Mutational study of an antibody Fv against a PucR family regulator

The target was a PucR family transcriptional regulator from Antrihabitans stalactiti, possibly a single domain of it. Its site was a mostly helical surface rich in basic side chains.

Target sequence: MASADDEGMRALVARELAGIDGLDANSQRLRETLHAYIRNLNSPDAAARSLGVHKNTVRYRIQRIEELLGHDIASRRVQLEVALECVAVYGPAVL

Starting Fv: VH: EVKLEESGGGLVQPGGSMKLSCAASGFTDSIPIANWVRQSPEKGLEWVAEIDVLKKNYAIYYAESVKERFTILRDDSKSSVYLQMNSLRAEDTGIYYCSRDVIIPTPDSDTHKIVWGAGTTVTVSS VL: DIQMTQSPTSLSASVGETVTITCRTSENVNDDLTWYQQKQGKSPQVLVYNAKNLEDGVPSRFSGSGSGTQYSLKINSLQPEDFGTYYCQHDSDDSKTFGGGTKLEIK

Modelled complex:
């Protein structure tokens, strides 16, 4: 059910995830990788173990994410984390 | 499929110089990391050098045994990596392998693989 | 540089046996450890990465275990194609050192 908070949440998600907010499998994979990366204190090694992939796959995806976002992850880590949590809680419909 | 082919090995005198090449063919769009690894009967596999372009300003690393004598170089226009070896010593003798991290995008997932060449032999002897 | 000690240096075993190769490190490598197989006259191939993750296409009779400074590669039910030399390598700092290798020979 939509509410006034729903519009604010969608605006946050749209702002922070612009560039990686597609519904295709690749965009979902990038968001999942970014979420694991942030949850693991920006450690590619720890994120890779969590995701079951090689650490250099994570490093490659993070480079792609920064290119698509247009900024370093570290400069907006809190805002990105909140946006990614919104997607995790409410599903891809919030995108 | 990515394939790696090393070349440039041979016989060289101590104190001499040699340049090895590692050419990649097949899918080469995402091969961000290259390593040189050598092998001798006495030491087995020994890591020599790495160039890593997943760092902002490229990261280049060398084993202590070759530092200041060897230089790793990357030329993306030729899909190639090189190892310039100067002031060669008998202990540098071995088979030199090139290995590369390859990340192949697919519609459903990225595939990571470490690909190795067949090696090129360097013999440092008077 | 992180010291890598493999044991045993060589091992003789028969087809169908189970063997374990160990790798001890002088410092914690945080599971950033790769197992390679090298057959006679060929280049190395990855078997296990991140200490425990099986590389695609590698038979499930191979498994990696361990953490911190102690790691193992286990090969269940040896096959003729499994004979060769095995190496561990860390990638937890800038040195990327290999272990000394374990030669697995047919008994």
């Amino acid at each position: 059910m939509a509410s006034a908070d729903d519009e604010g949440m969608r605006a946050l998600v749209a702002r922070e995830l612009a560039g990686i907010d597609g519904l295709d499998a690749n965009s979902q994979r990038l968001r999942e990788t970014l979420h694991a990366y942030i949850r693991n204190l920006n450690s590619p090694d720890a994120a890779a173990r969590s995701l079951g992939v090689h650490k250099n796959t994570v490093r490659y995806r993070i480079q792609r994410i920064e290119e698509l976002l247009g900024h370093d992850i570290a400069s907006r880590r809190v805002q990105l984390e909140v946006a990614l949590e919104c997607v995790a809680v409410y599903g891809p419909a919030v995108l | 499929e990515v394939k790696l082919e090393e070349s440039g090995g041979g016989l060289v005198q101590p104190g001499g110089s040699m340049k090895l090449s590692c050419a990649a063919s097949g899918f080469t769009d995402s091969i961000p990391i290259a390593n040189w690894v050598r092998q001798s009967p006495e030491k087995g596999l020994e890591w020599v050098a790495e160039i890593d372009v997943l760092k902002k300003n490229y990261a280049i690393y060398y084993a202590e045994s070759v530092k200041e004598r060897f230089t790793i170089l990357r030329d993306d226009s030729k899909s190639s990596v090189y190892l310039q070896m100067n002031s060669l010593r008998a202990e540098d003798t071995g088979i030199y392998y090139c290995s590369r991290d390859v990340i192949i995008p697919t519609p459903d997932s990225d595939t990571h693989k470490i690909v190795w060449g067949a090696g090129t032999t360097v013999t440092v002897s008077s | 540089d992180i010291q890598m000690t493999q044991s045993p240096t060589s091992l003789s075993a028969s087809v169908g046996e189970t063997v374990t190769i160990t790798c001890r490190t002088s410092e914690n490598v945080n599971d950033d450890l790769t197992w390679y197989q090298q057959k006679q006259g060929k280049s190395p191939q990855v078997l296990v990465y991140n200490a425990k993750n099986l590389e695609d296409g590698v038979p499930s009779r191979f498994s990696g275990s361990g953490s911190g400074t102690q790691y193992s590669l286990k090969i269940n039910s040896l096959q003729p194609e499994d004979f060769g030399t095995y190496y561990c390598q860390h990638d937890s700092d800038d040195s990327k050192t290999f272990g000394g290798g374990t030669k697995l020979e047919i008994k």

Antibody residues are labelled HC (heavy chain) or LC (light chain) and numbered sequentially along each chain; unlabelled residues belong to the target. The site comprised a loop from Gly52 to His54 and helical residues including Arg29, Arg49, Lys55, Asn56, Arg59, Tyr60 and Arg61. All structures and binding outcomes were computed, and none was measured. Each mutant was built on and compared with the incumbent, the best design so far.

1. The first mutant changed HC isoleucine 33 to tyrosine, HC serine 109 to aspartate, HC aspartate 110 to serine and LC tyrosine 49 to asparagine, and was predicted to diminish binding sharply. Originally, HC Ile33 lay against Asn56, LC Tyr49 against His54, and HC Asp110 formed salt bridges with Arg29 and Arg61. The mutant could not be placed reliably on the target, so its contacts were unknown.

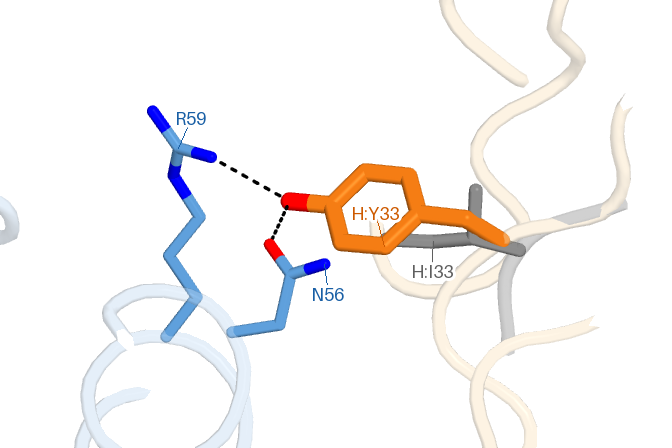
HC isoleucine 33 to tyrosine near Asn56 and Arg59, with the old side chain gray, the new one orange and target residues blue. Each close-up shows one of several predicted models, with close polar atoms joined by dashes; some don't hold up in repeat predictions, and the text doesn't count them.

2. Changing HC aspartate 52 to serine, HC isoleucine 103 to valine, HC proline 107 to tryptophan and LC tyrosine 49 to phenylalanine diminished predicted binding. HC Val103 still met Tyr60, and LC Phe49 covered Val53 and His54. However, HC Ser52 lost the salt bridge to Arg59, and HC Leu54 ceased to pack against Arg59 and Tyr60, which plausibly accounted for the decline.

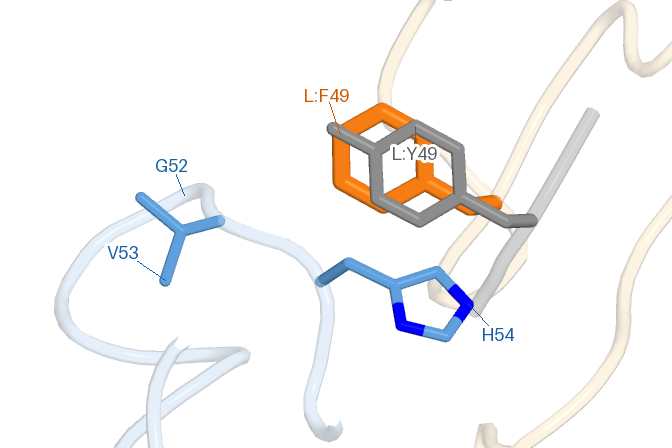
LC tyrosine 49 to phenylalanine beside Gly52, Val53 and His54.

3. Predicted binding fell on mutating HC isoleucine 33 to serine, HC lysine 55 to tryptophan and LC asparagine 30 to glutamate. HC Trp55 reached Pro44 and Arg59, and LC Glu30 paired with Arg49. These gains were perhaps outweighed as HC Leu54 lost its hold on Arg59 and Tyr60, and HC Lys56 brought its positive charge near Arg59.

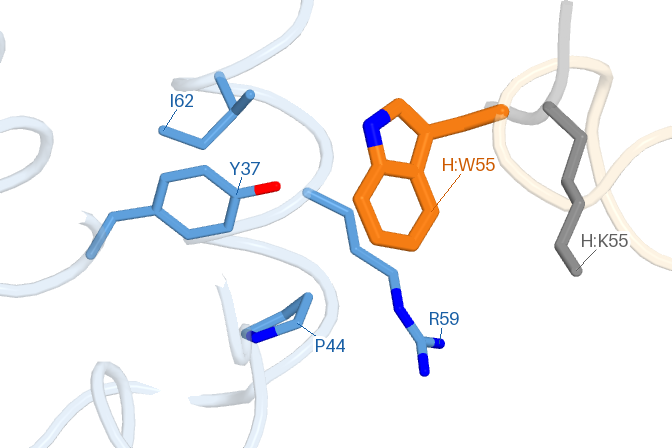
HC lysine 55 to tryptophan with Tyr37, Pro44, Arg59 and Ile62.

4. Together, HC aspartate 52 to tyrosine, HC serine 109 to threonine and HC aspartate 110 to serine were predicted to diminish binding greatly. Salt bridges to Arg59, Arg29 and Arg61 gave way to glancing contacts, suggesting that neutral hydroxyl groups could not replace carboxylates opposite these arginines.

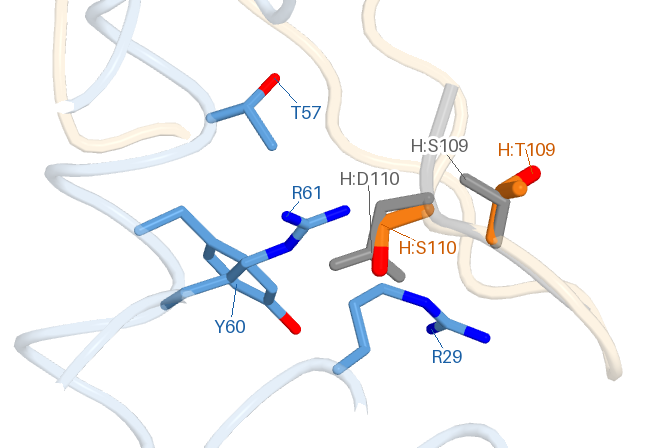
HC aspartate 110 to serine and HC serine 109 to threonine near Arg29 and Arg61.

5. Mutating HC threonine 106 to glutamate, LC aspartate 31 to leucine and LC aspartate 32 to serine left predicted binding about the same, and the incumbent stayed. LC Ser32 gave up a salt bridge with Lys55 but replaced a like-charge approach to Asp45 with a hydrogen bond. LC Leu31 met Arg49, and HC Glu106 made a backbone hydrogen bond with Arg29. Gains and losses may have cancelled.

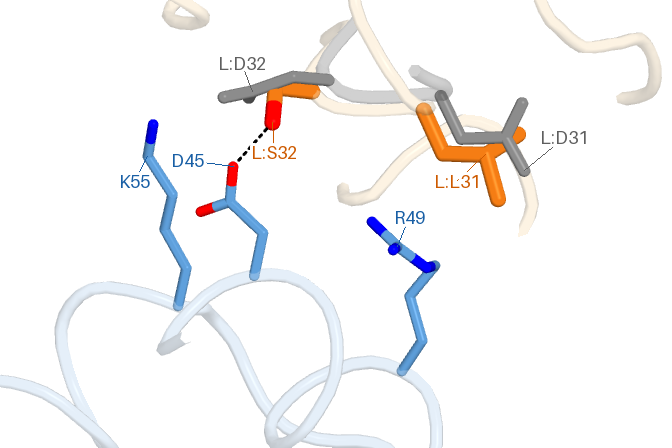
LC aspartate 32 to serine and LC aspartate 31 to leucine with Asp45, Arg49 and Lys55.

6. The combination of HC aspartate 52 to threonine, HC serine 109 to leucine, HC aspartate 110 to asparagine and LC asparagine 50 to proline severely diminished predicted binding. The aspartates' salt bridges disappeared, as did the hydrogen bond from LC Asn50 to the Val53 backbone. HC Asn110, similar to aspartate in shape, only grazed Arg61, suggesting that charge mattered there.

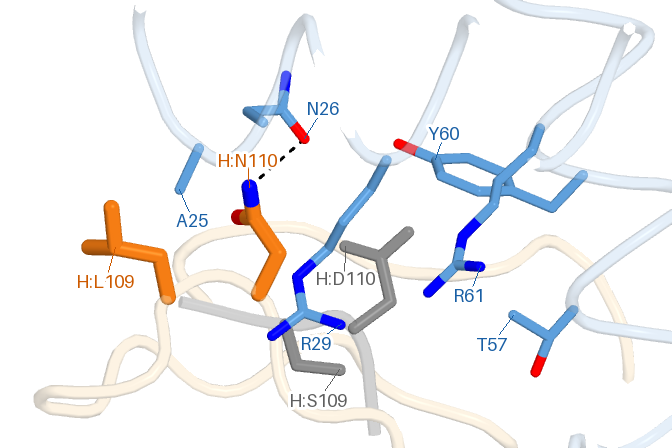
HC aspartate 110 to asparagine and HC serine 109 to leucine near Arg29, Tyr60 and Arg61.

7. With HC serine 30 to phenylalanine, HC threonine 106 to asparagine, LC tyrosine 49 to tryptophan and LC aspartate 91 to isoleucine, predicted binding hardly moved, and the mutant was set aside. LC Trp49 kept an aromatic ring against the target loop. LC Ile91 retained the backbone hydrogen bond to Lys55 and exchanged a salt bridge for packing, so that charge pair appeared dispensable.

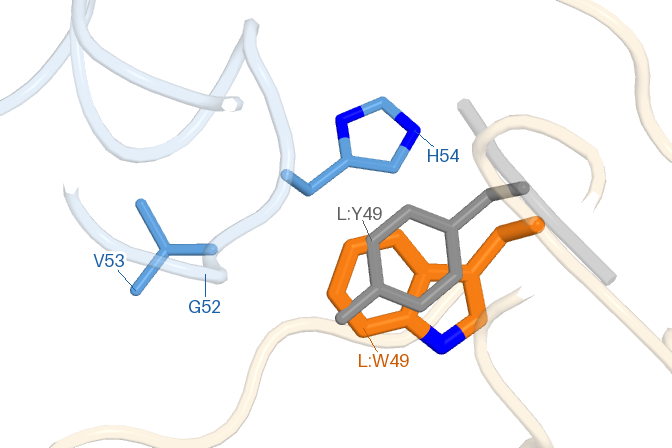
LC tyrosine 49 to tryptophan beside Gly52, Val53 and His54.

8. A mutant carrying HC aspartate 29 to alanine, HC proline 32 to leucine, HC aspartate 101 to histidine and HC isoleucine 103 to methionine was predicted to boost binding and became the incumbent. HC Leu32, in CDR-H1, newly rested on Tyr60. In CDR-H3, HC Met103 reached Thr57 as well as Tyr60, and HC His101 preserved the hydrogen bond to Asn56. Fuller burial of the tyrosine ring probably helped, although no mutation was tested alone.

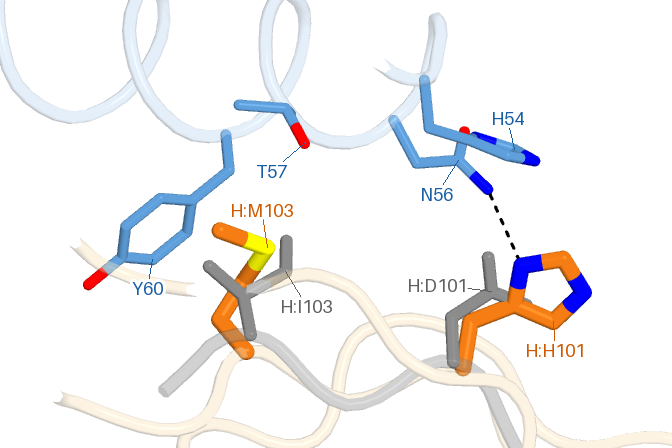
HC isoleucine 103 to methionine and HC aspartate 101 to histidine with Asn56, Thr57 and Tyr60.

9. Changing HC serine 30 to lysine, HC isoleucine 33 to asparagine and HC methionine 103 to isoleucine made little difference to predicted binding and was not adopted. The restored HC Ile103 also contacted Thr57 and Tyr60, implying that methionine itself was not essential to the preceding gain.

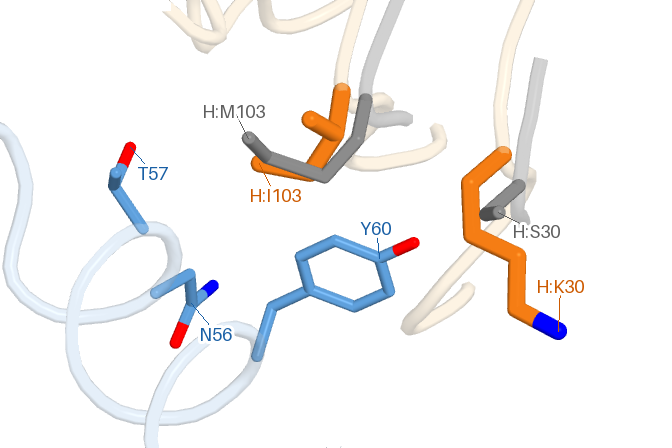
HC methionine 103 to isoleucine and HC serine 30 to lysine with Asn56, Thr57 and Tyr60.

10. Mutating HC leucine 54 to histidine, HC histidine 101 to threonine, LC tyrosine 49 to serine and LC asparagine 53 to methionine was predicted to diminish binding drastically. The replaced residues had packed against Arg59, Tyr60, Val53 and His54 and hydrogen-bonded to Asn56. No dependable complex emerged, leaving the cause unresolved.

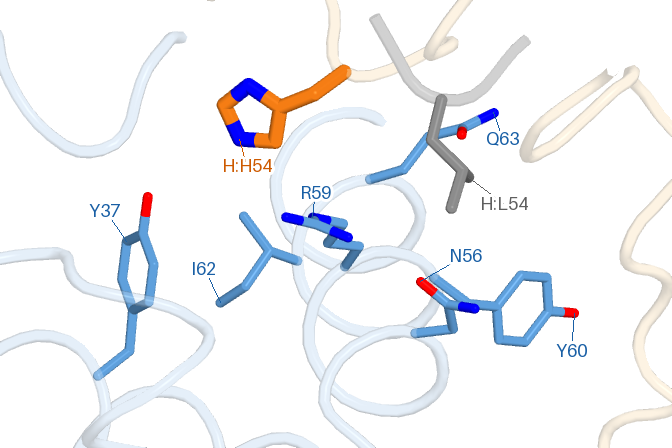
HC leucine 54 to histidine near Asn56, Arg59, Tyr60 and Gln63.

11. Predicted binding declined with HC histidine 101 to glutamate, HC methionine 103 to threonine, LC asparagine 50 to glutamine and LC asparagine 53 to tyrosine. HC Glu101 still bonded to Asn56, while LC Gln50 bonded to the backbone of Lys55 instead of Val53. The smaller, more polar HC Thr103 lost Thr57 and merely brushed Tyr60, a likely contributor.

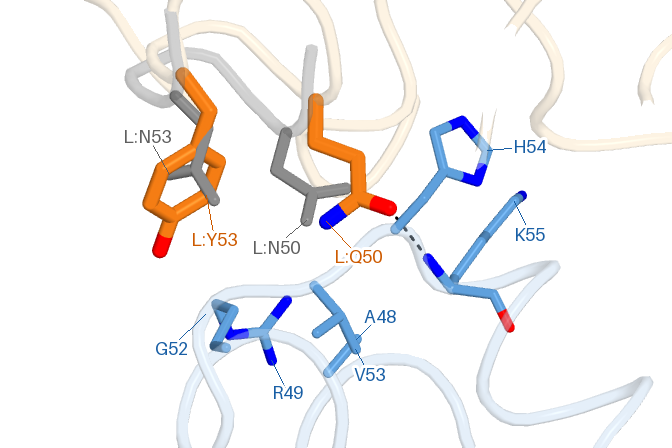
LC asparagine 50 to glutamine and LC asparagine 53 to tyrosine near Val53, His54 and Lys55.

12. Jointly, HC valine 53 to leucine, LC aspartate 31 to glycine, LC lysine 52 to aspartate and LC aspartate 93 to serine were predicted to boost binding and were carried forward. HC Leu53 only skimmed Gln63, as valine had, and the other new residues made no stable target contact. The contacts did not explain the gain.

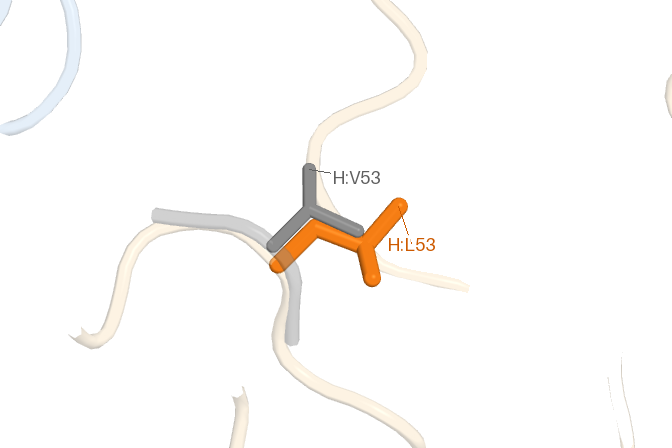
HC valine 53 to leucine, with no target residue near enough to draw.

13. Changing HC leucine 32 to phenylalanine, HC aspartate 52 to serine, HC serine 109 to asparagine and LC aspartate 91 to glutamate greatly diminished predicted binding. HC Phe32 still covered Tyr60, but HC Ser52 and LC Glu91 lacked the former salt bridges to Arg59 and Lys55, and HC Asn109 hydrogen-bonded to Arg29 rather than Arg61. Given mutant 7, the Arg59 bridge seemed the costlier loss.

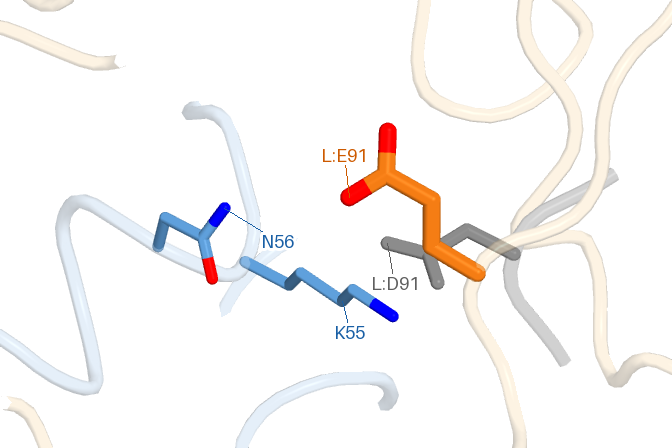
LC aspartate 91 to glutamate beside Lys55 and Asn56.

14. The mutations HC proline 105 to leucine, LC valine 29 to isoleucine and LC aspartate 94 to asparagine boosted predicted binding, giving a new incumbent. Only HC Leu105 contacted the target, adding nonpolar surface against Tyr60. Elsewhere, HC Asp110 recovered salt bridges to Arg29 and Arg61 that the previous incumbent's model lacked, while LC Asp91 lost its bridge to Lys55. The HC gains presumably prevailed.

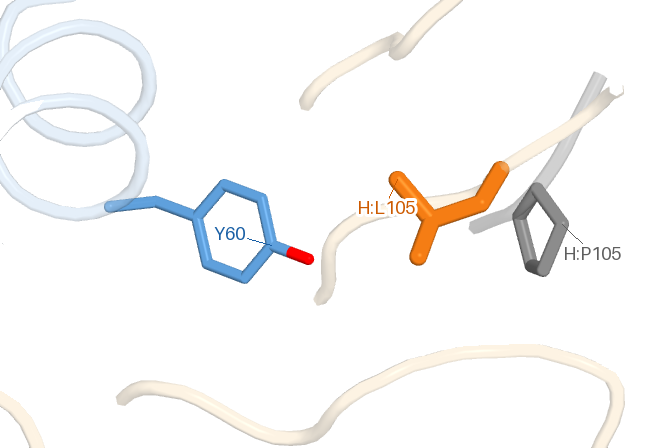
HC proline 105 to leucine beside Tyr60.

15. Predicted binding was essentially unchanged by HC aspartate 108 to tryptophan, HC serine 109 to arginine, LC glycine 31 to arginine and LC tyrosine 49 to phenylalanine, so the incumbent remained. HC Trp108 kept the backbone hydrogen bond to Arg29, which apparently needed no particular side chain. LC Phe49 maintained the loop packing without a hydroxyl, and LC Arg31 lay against Arg49.

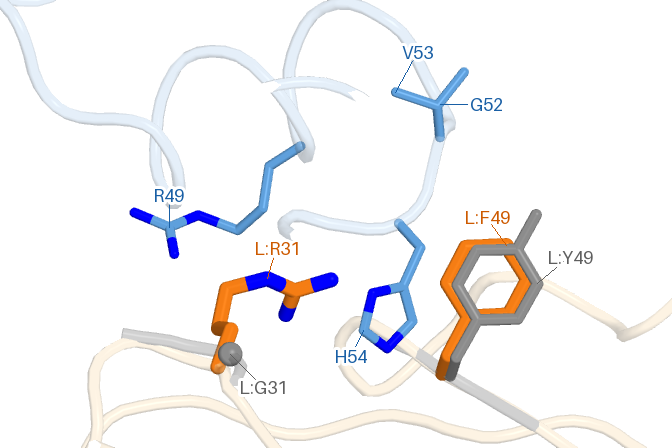
LC tyrosine 49 to phenylalanine and LC glycine 31 to arginine with Arg49, Val53 and His54.

The best design combined the mutations of mutants 8, 12 and 14. It had a confidently modelled interface and was predicted to bind far better than the starting Fv.

Final Fv: VH: EVKLEESGGGLVQPGGSMKLSCAASGFTASILIANWVRQSPEKGLEWVAEIDLLKKNYAIYYAESVKERFTILRDDSKSSVYLQMNSLRAEDTGIYYCSRHVMILTPDSDTHKIVWGAGTTVTVSS VL: DIQMTQSPTSLSASVGETVTITCRTSENINGDLTWYQQKQGKSPQVLVYNADNLEDGVPSRFSGSGSGTQYSLKINSLQPEDFGTYYCQHDSSNSKTFGGGTKLEIK

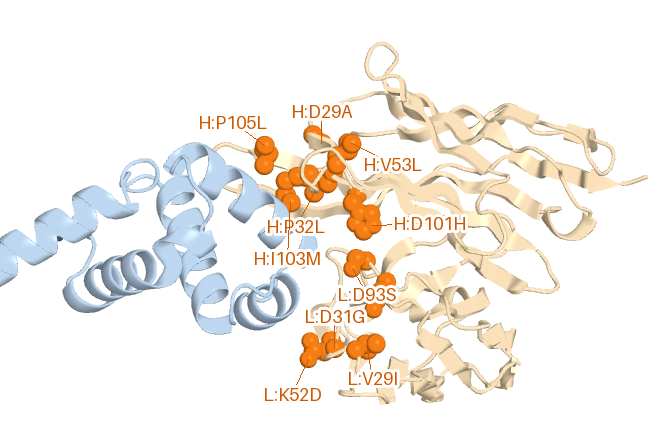
The final complex, with the target pale blue, the Fv pale orange and side chains that differ from the start as orange spheres.

Because mutations always came in groups, preferences at single positions remained inferences. The predictions favored aspartate at HC 52 opposite Arg59 and at HC 110 opposite Arg29 and Arg61. Around Tyr60 they favored sizeable aliphatic side chains: leucine at HC 32, HC 54 and HC 105, and methionine or isoleucine at HC 103. The best designs also kept a hydrogen-bonding partner for Asn56 at HC 101, an aromatic ring at framework position LC 49 against Val53 and His54, and asparagine at LC 50 for the loop backbone. Individual salt bridges to Lys55 appeared negotiable, and extra contacts with Arg49 brought no evident benefit. The predictions argued against neutralizing either key HC aspartate, displacing HC Leu54, or placing small polar residues at HC 103 or LC 49.